Biochemist: A glycine, with no side chain to cover its backbone, lies in a strand of the site on our target, the U6 snRNA-associated Sm-like protein LSm5. The binder is an antibody Fv.

The target sequence: MSSTILPLELIDRCIGSRIWVIMKTGREFTGKLLGFDDYVNMVLEDVTEFETTAEGQKVTNLKQTLLNGNQICMLVPGGNGPDP

The starting Fv: VH: EVQLVQSGAEVKKPGESLKISCKGSGYISTFVYFGWVRQMPGKGLEWMGYIFLYLLITRYSEKFKVQVTISADKSISTAYLQWSSLKASDTAMYYCARADPSTDAGQALDVWGQGTLVTVSS VL: DIVMTQTPLSLSVTPGQPASISCRSSQSLIYFFGTNALHWYLQKPGQSPQLLIYEASNRFSGVPDRFSGSGSGTDFTLKISRVEAEDVGVYYCMQVYGIPHTFGQGTKVEIK

The predicted pose of the binder on its target:
Amino acid sequence: MSSTILPLELIDRCIGSRIWVIMKTGREFTGKLLGFDDYVNMVLEDVTEFETTAEGQKVTNLKQTLLNGNQICMLVPGGNGPDP
Amino acid sequence: EVQLVQSGAEVKKPGESLKISCKGSGYISTFVYFGWVRQMPGKGLEWMGYIFLYLLITRYSEKFKVQVTISADKSISTAYLQWSSLKASDTAMYYCARADPSTDAGQALDVWGQGTLVTVSS
Amino acid sequence: DIVMTQTPLSLSVTPGQPASISCRSSQSLIYFFGTNALHWYLQKPGQSPQLLIYEASNRFSGVPDRFSGSGSGTDFTLKISRVEAEDVGVYYCMQVYGIPHTFGQGTKVEIK
């Protein structure tokens, strides 16, 4: 069985704190976790999006975003995002 | 200014149902948590659970999970605490309180309602 | 469940004198960024609780500077540098690190 199910207890401890999220597409996000549902759909605030391109990192700032839980590859509590 | 206004005191008999409310007035972010806290007569504070208003996700203390239902109406910024069958042991003061994780206080309960006294006696 | 233990449970203080309340948790309350998921509340007689200190050491807006919080991990302290008559009530610590969130038993502070 190949299922990536994040422990809900760990994610609960991140509410109000910054997290680093790596998506299946390779896009990465850092932001303040405001809340989530049982499918790990997450509302983030003060968000930075990182996209790795052939020319380097593209950085985009977003005020708020909703991340779809089924597109999440990895969640890093407290992460500052990828190193340049 | 944010205030939480709870429904009025209730006097009930065992076996009756009850739903009490907690309404946010003033500006209320949709990303807030409404928590419920019980205080039995002469006793300390007990956390019962919360509801995250935006997604309507609830978390309960195991002690209360079967005994009460926490719900909300997002359109009017109101949370509810509900019993299907009251017991004399449910006699207590019930507070609602909010946490706003977008503030510096995180999950601290920074605004409290005035409390709803529920008395259950035959 | 995370158990929160307050000492003392009752405290009688001469006006103008300092007071100190201890709160101990059954496990560490440190989040990943080093902040502590520990908050302090005061319930004055006949009133709803009010937030005093959040994340162990940060004074909430409007709280007098005679109140201070310290500690980390499992051991936390609330101090009142000079107790006033309006400080009478029951003080609670609360952890929000884990579900269920839990309060300490409370410390009743009164003036002698």

Structural biologist: Every structure here, and every verdict on binding, is computed rather than measured. H: and L: mark the binder's heavy and light chains, and target residues have no prefix. Numbering is sequential along each chain.

Biochemist: Is binding gained or reduced with H:F31L + L:F33D?

Structural biologist: Gained, in the prediction, so this variant becomes the incumbent. In CDR-H1, H:F31 lies against L34, V43 and Q64, while leucine keeps only L34. In CDR-L1, L:F33 rests on S17 and G78, while aspartate just grazes S17. Neighbouring L:F32 picks up S17 and G78 but leaves L10, and H:S102 gains a hydrogen bond to E45. Neither edit can be credited separately.

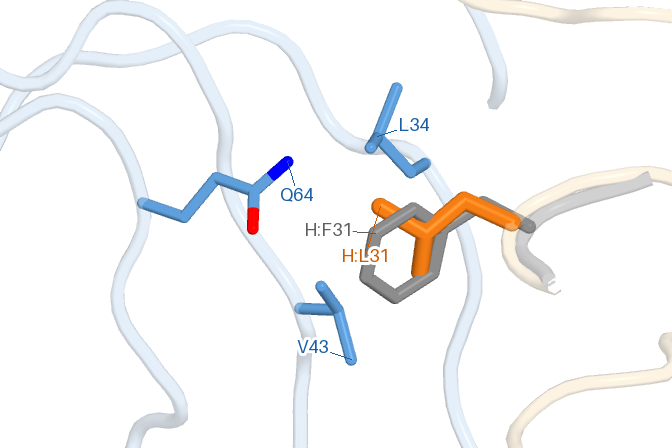
H:F31L near target L34, V43 and Q64, with the old side chain gray, the new one orange and target residues blue. The close-ups each come from a single predicted structure, whose polar contacts are dashed; the text counts only contacts that most of the models share.

Biochemist: Tell me whether the H:F52I variant gains or loses affinity.

Structural biologist: It loses a great deal of predicted affinity. H:F52, in CDR-H2, covers L34 and the glycine, G35. With isoleucine, the complex cannot be modelled reliably. My inference is that a flat ring fits over the exposed backbone better than a branched side chain does.

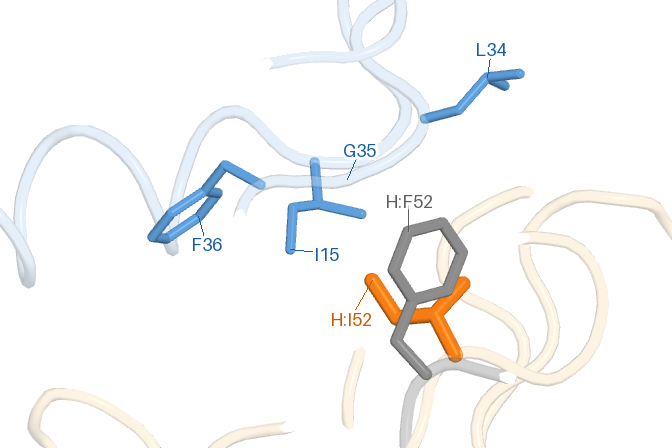
H:F52I with target I15, L34, G35 and F36.

Biochemist: Tell me if H:Y33L compromises binding.

Structural biologist: Yes, predicted binding is badly compromised. H:Y33, in CDR-H1, leans on I15 and hydrogen-bonds to the backbone of L34. Leucine hardly reaches I15 and has no hydroxyl for that bond. New hydrogen bonds from H:Y50 and H:Q107 to D12 apparently cannot compensate.

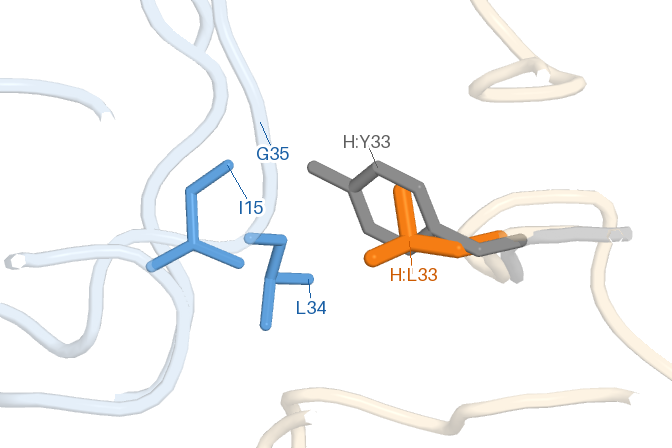
H:Y33L with target I15, L34 and G35.

Biochemist: Is binding gained or reduced with H:T103K + L:F32N?

Structural biologist: Reduced, by the prediction. In CDR-H3, the backbone hydrogen bond from H:T103 to K32 disappears, and the new lysine only brushes that residue. L:F32 spans C14, S17, P77 and G78, whereas asparagine merely skims P77. The bond from H:S102 to E45 also goes. Either edit, or both, could be responsible.

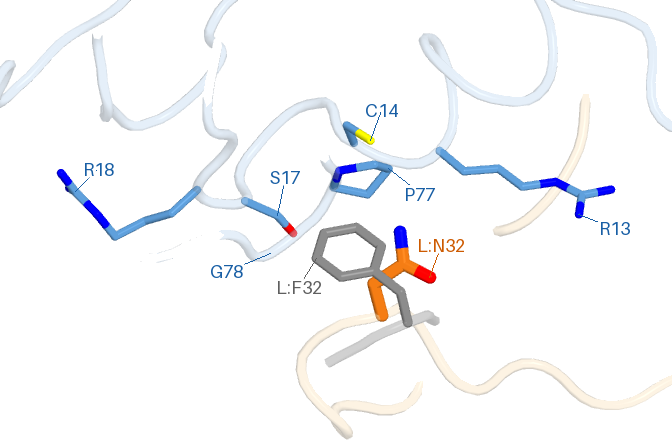
L:F32N with target C14, S17, P77 and G78.

Biochemist: Does the H:F52L variant gain or lose affinity?

Structural biologist: It is predicted to lose heavily. The ring's contact with L34 and G35 gives way to no dependable binding arrangement. Leucine is hydrophobic too, which suggests that shape matters here.

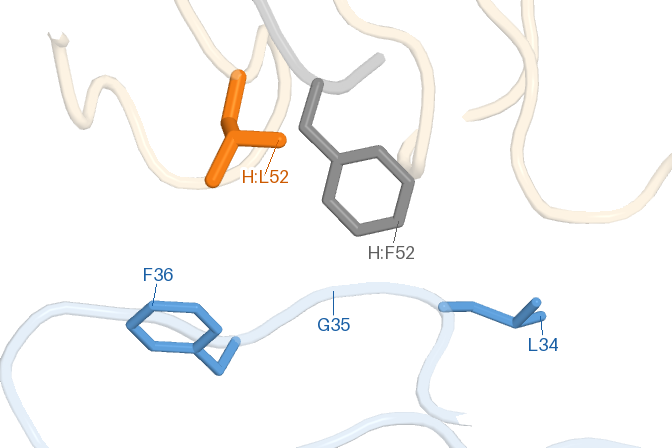
H:F52L with target L34, G35 and F36.

Biochemist: Tell me if L:Y31L compromises binding.

Structural biologist: It doesn't; it strengthens predicted binding and joins the incumbent. This CDR-L1 tyrosine lies against R13, which leucine scarcely meets. H:L55 gains contact with D37, while L:F32 lets go of S17 and G78. These contacts don't readily explain the gain.

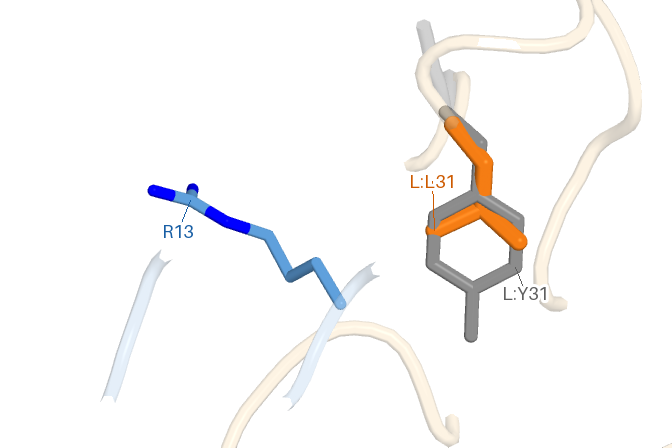
L:Y31L with target R13.

Biochemist: Is binding gained or reduced with H:F52M + H:S102D?

Structural biologist: Sharply reduced, as modelled. The incumbent has H:F52 on L34 and G35, and a backbone hydrogen bond from H:S102, in CDR-H3, to K32. The variant has no trustworthy placement. Losing the ring may be enough, but the aspartate's share is unknown.

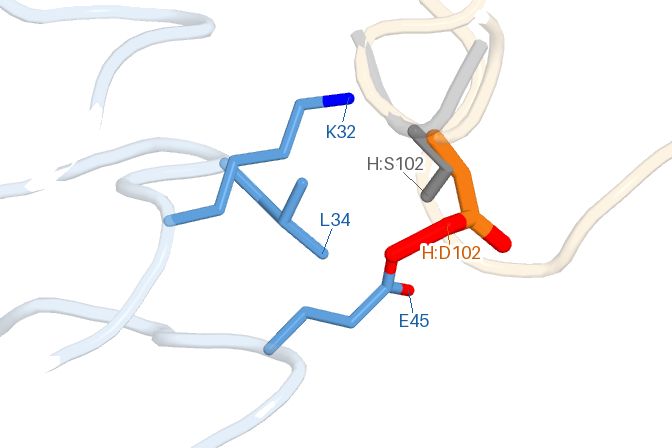
H:S102D with target K32, L34 and E45.

Biochemist: Tell me whether the H:Y33I variant gains or loses affinity.

Structural biologist: It loses much of its computed affinity. Isoleucine keeps the packing against I15 but lacks the hydrogen bond to the L34 backbone. Bonds from H:P101 to K32 and L:D33 to S17 also go, though others form. Hydrophobic contact with I15 therefore seems insufficient without tyrosine's hydroxyl, its ring or both.

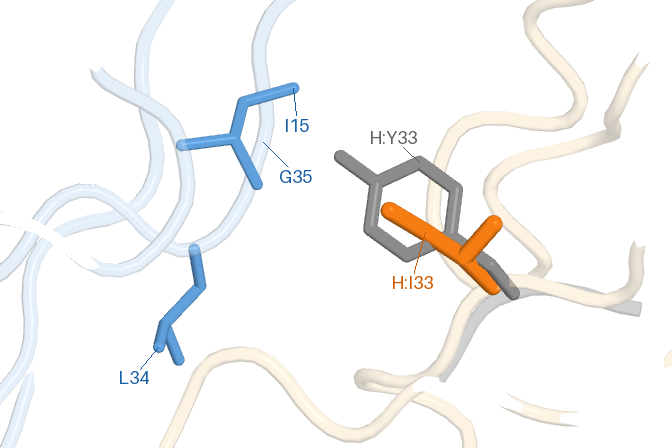
H:Y33I with target I15, L34 and G35.

Biochemist: Does H:F52N compromise binding?

Structural biologist: Yes, severely, in the prediction. Asparagine gives up L34 and G35 and finds no stable partner. H:L55 now meets G35 but leaves D37, and H:Y54 loses V43. A small polar side chain probably leaves a gap that the loop cannot adequately fill.

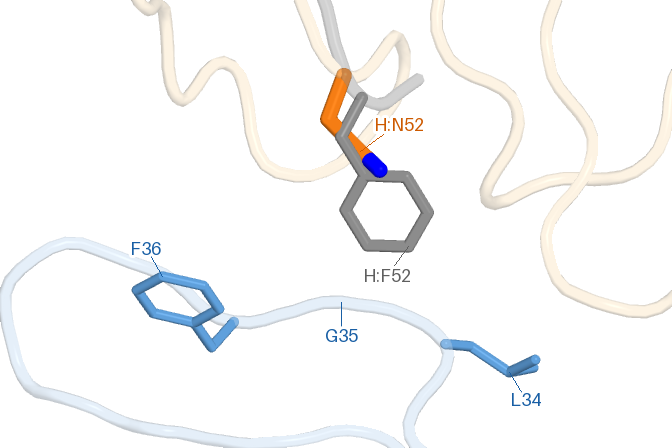
H:F52N with target L34, G35 and F36.

Biochemist: Is binding gained or reduced with H:F52Q + H:Q107W?

Structural biologist: Predicted binding is greatly reduced. The edits replace the ring over L34 and G35 and enlarge a CDR-H3 residue that rests on I15. The resulting complex is too uncertain to read contacts from, and the tryptophan cannot be judged separately.

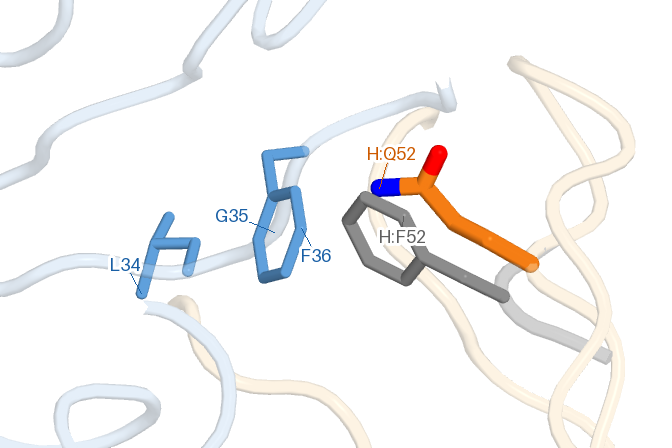
H:F52Q with target L34, G35 and F36.

Biochemist: Does the H:F52L + H:Y54K variant gain or lose affinity?

Structural biologist: It is expected to lose a lot. CDR-H2 gives up its rings against L34, G35 and V43, and no convincing arrangement emerges. H:F52L was already very costly alone, so this says little about the lysine.

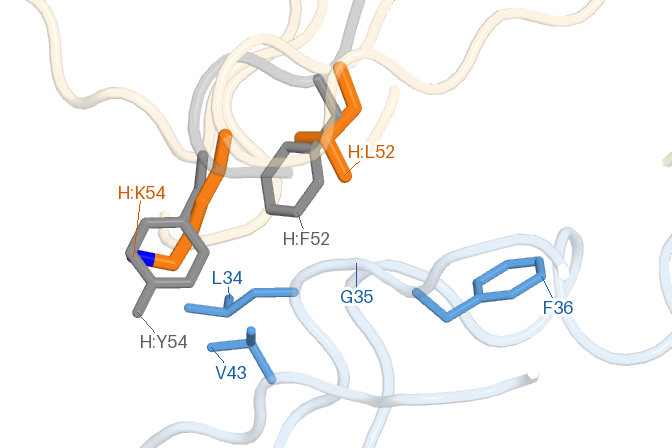
H:F52L + H:Y54K with target L34, G35, F36 and V43.

Biochemist: Tell me if H:F52L + L:Y97Q compromises binding.

Structural biologist: Yes, modelled binding is far weaker. L:Y97, in CDR-L3, lies along R13 in the incumbent, but the variant's position on the target is unresolved. Whatever glutamine does, it doesn't rescue H:F52L.

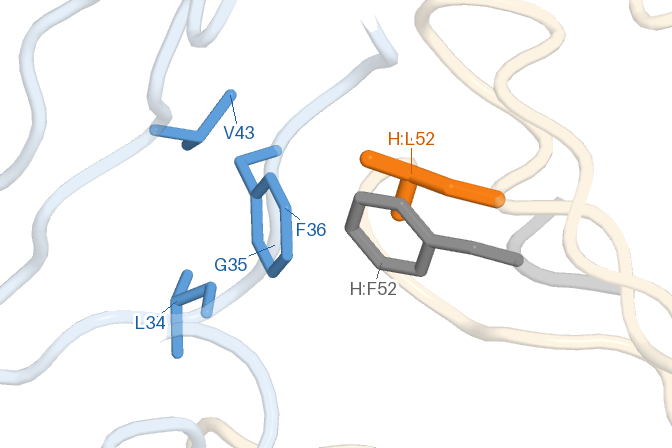
H:F52L with target L34, G35, F36 and V43.

Biochemist: Is binding gained or reduced with H:S102D + L:Y97R?

Structural biologist: Much reduced, by the prediction. H:D102 keeps the backbone hydrogen bond to K32 but presses its negative charge against E45. L:R97 still contacts R13, now positive against positive. Repulsion is the likely cause, though I can't divide the cost between the edits.

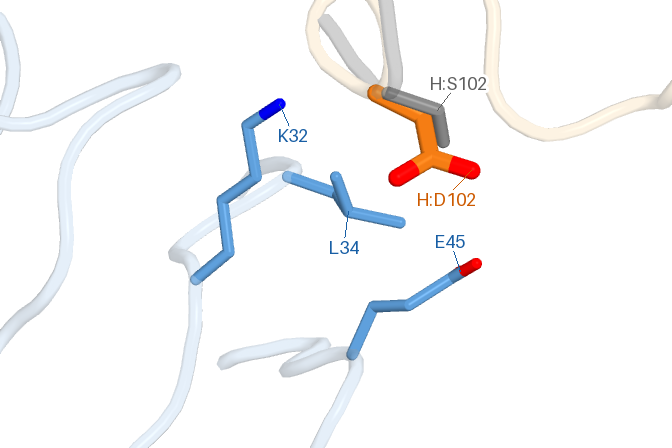
H:S102D with target K32, L34 and E45.

Biochemist: With L:Y31L now in place, does the H:F52I variant gain or lose affinity?

Structural biologist: It again suffers a large predicted loss. Without the ring on L34 and G35 there is still no reliable complex, so the light-chain edit doesn't appear to relax that preference.

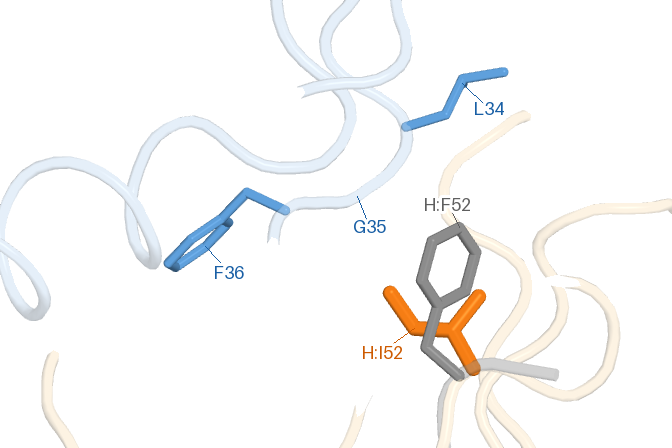
H:F52I with target L34, G35 and F36.

Biochemist: Tell me if H:I57P compromises binding.

Structural biologist: It doesn't; predicted binding strengthens, and the edit is kept. Proline sits against D37 as isoleucine does, and H:L31 gains contact with V43. Proline restricts the backbone and may steady CDR-H2, but the contacts alone don't establish that.

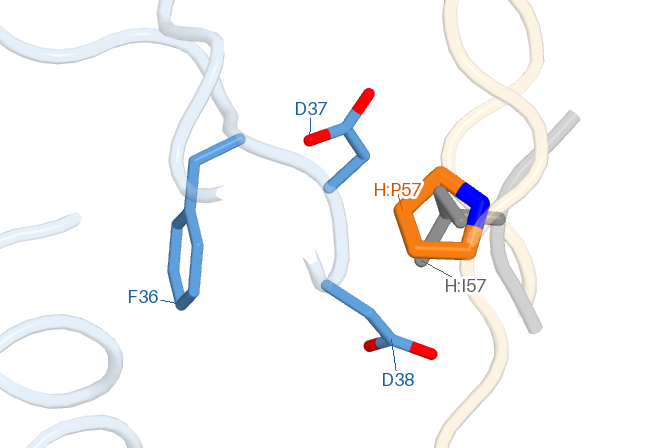
H:I57P with target F36, D37 and D38.

Biochemist: Which design comes out best overall?

Structural biologist: The one carrying H:F31L + H:I57P + L:Y31L + L:F33D. It is predicted to bind far better than the start, with a confidently modelled interface.

Its sequence: VH: EVQLVQSGAEVKKPGESLKISCKGSGYISTLVYFGWVRQMPGKGLEWMGYIFLYLLPTRYSEKFKVQVTISADKSISTAYLQWSSLKASDTAMYYCARADPSTDAGQALDVWGQGTLVTVSS VL: DIVMTQTPLSLSVTPGQPASISCRSSQSLILFDGTNALHWYLQKPGQSPQLLIYEASNRFSGVPDRFSGSGSGTDFTLKISRVEAEDVGVYYCMQVYGIPHTFGQGTKVEIK

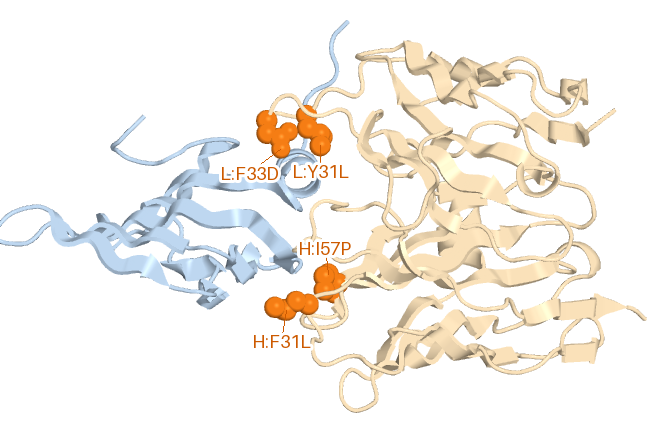
The final complex, with the target pale blue, the binder pale orange and side chains that differ from the start as orange spheres.

Biochemist: What does this target want from a binder?

Structural biologist: The predictions most clearly favor phenylalanine at H:52, over L34 and G35, and tyrosine at H:33, touching I15 and bonding to the L34 backbone. No other aromatic is tried at either position.

Around them, the best design places H:Y54 on V43, H:L55 on F36 and D37, H:Q107 on I15, L:Y97 on R13, and L:F32 on L10, C14 and P77. H:R59 forms salt bridges with D12 and D38, and the backbone of H:P101 and H:S102 bonds to K32. No variant isolates these contributions.

The predictions also favor proline at H:57, leucine at L:31 and, as a pair, leucine at H:31 with aspartate at L:33, so not every aromatic at the interface needs keeping. They argue against aliphatic or small polar residues at H:52, aliphatic ones at H:33, the pair H:T103K + L:F32N, and placing an acid beside E45 together with a base beside R13.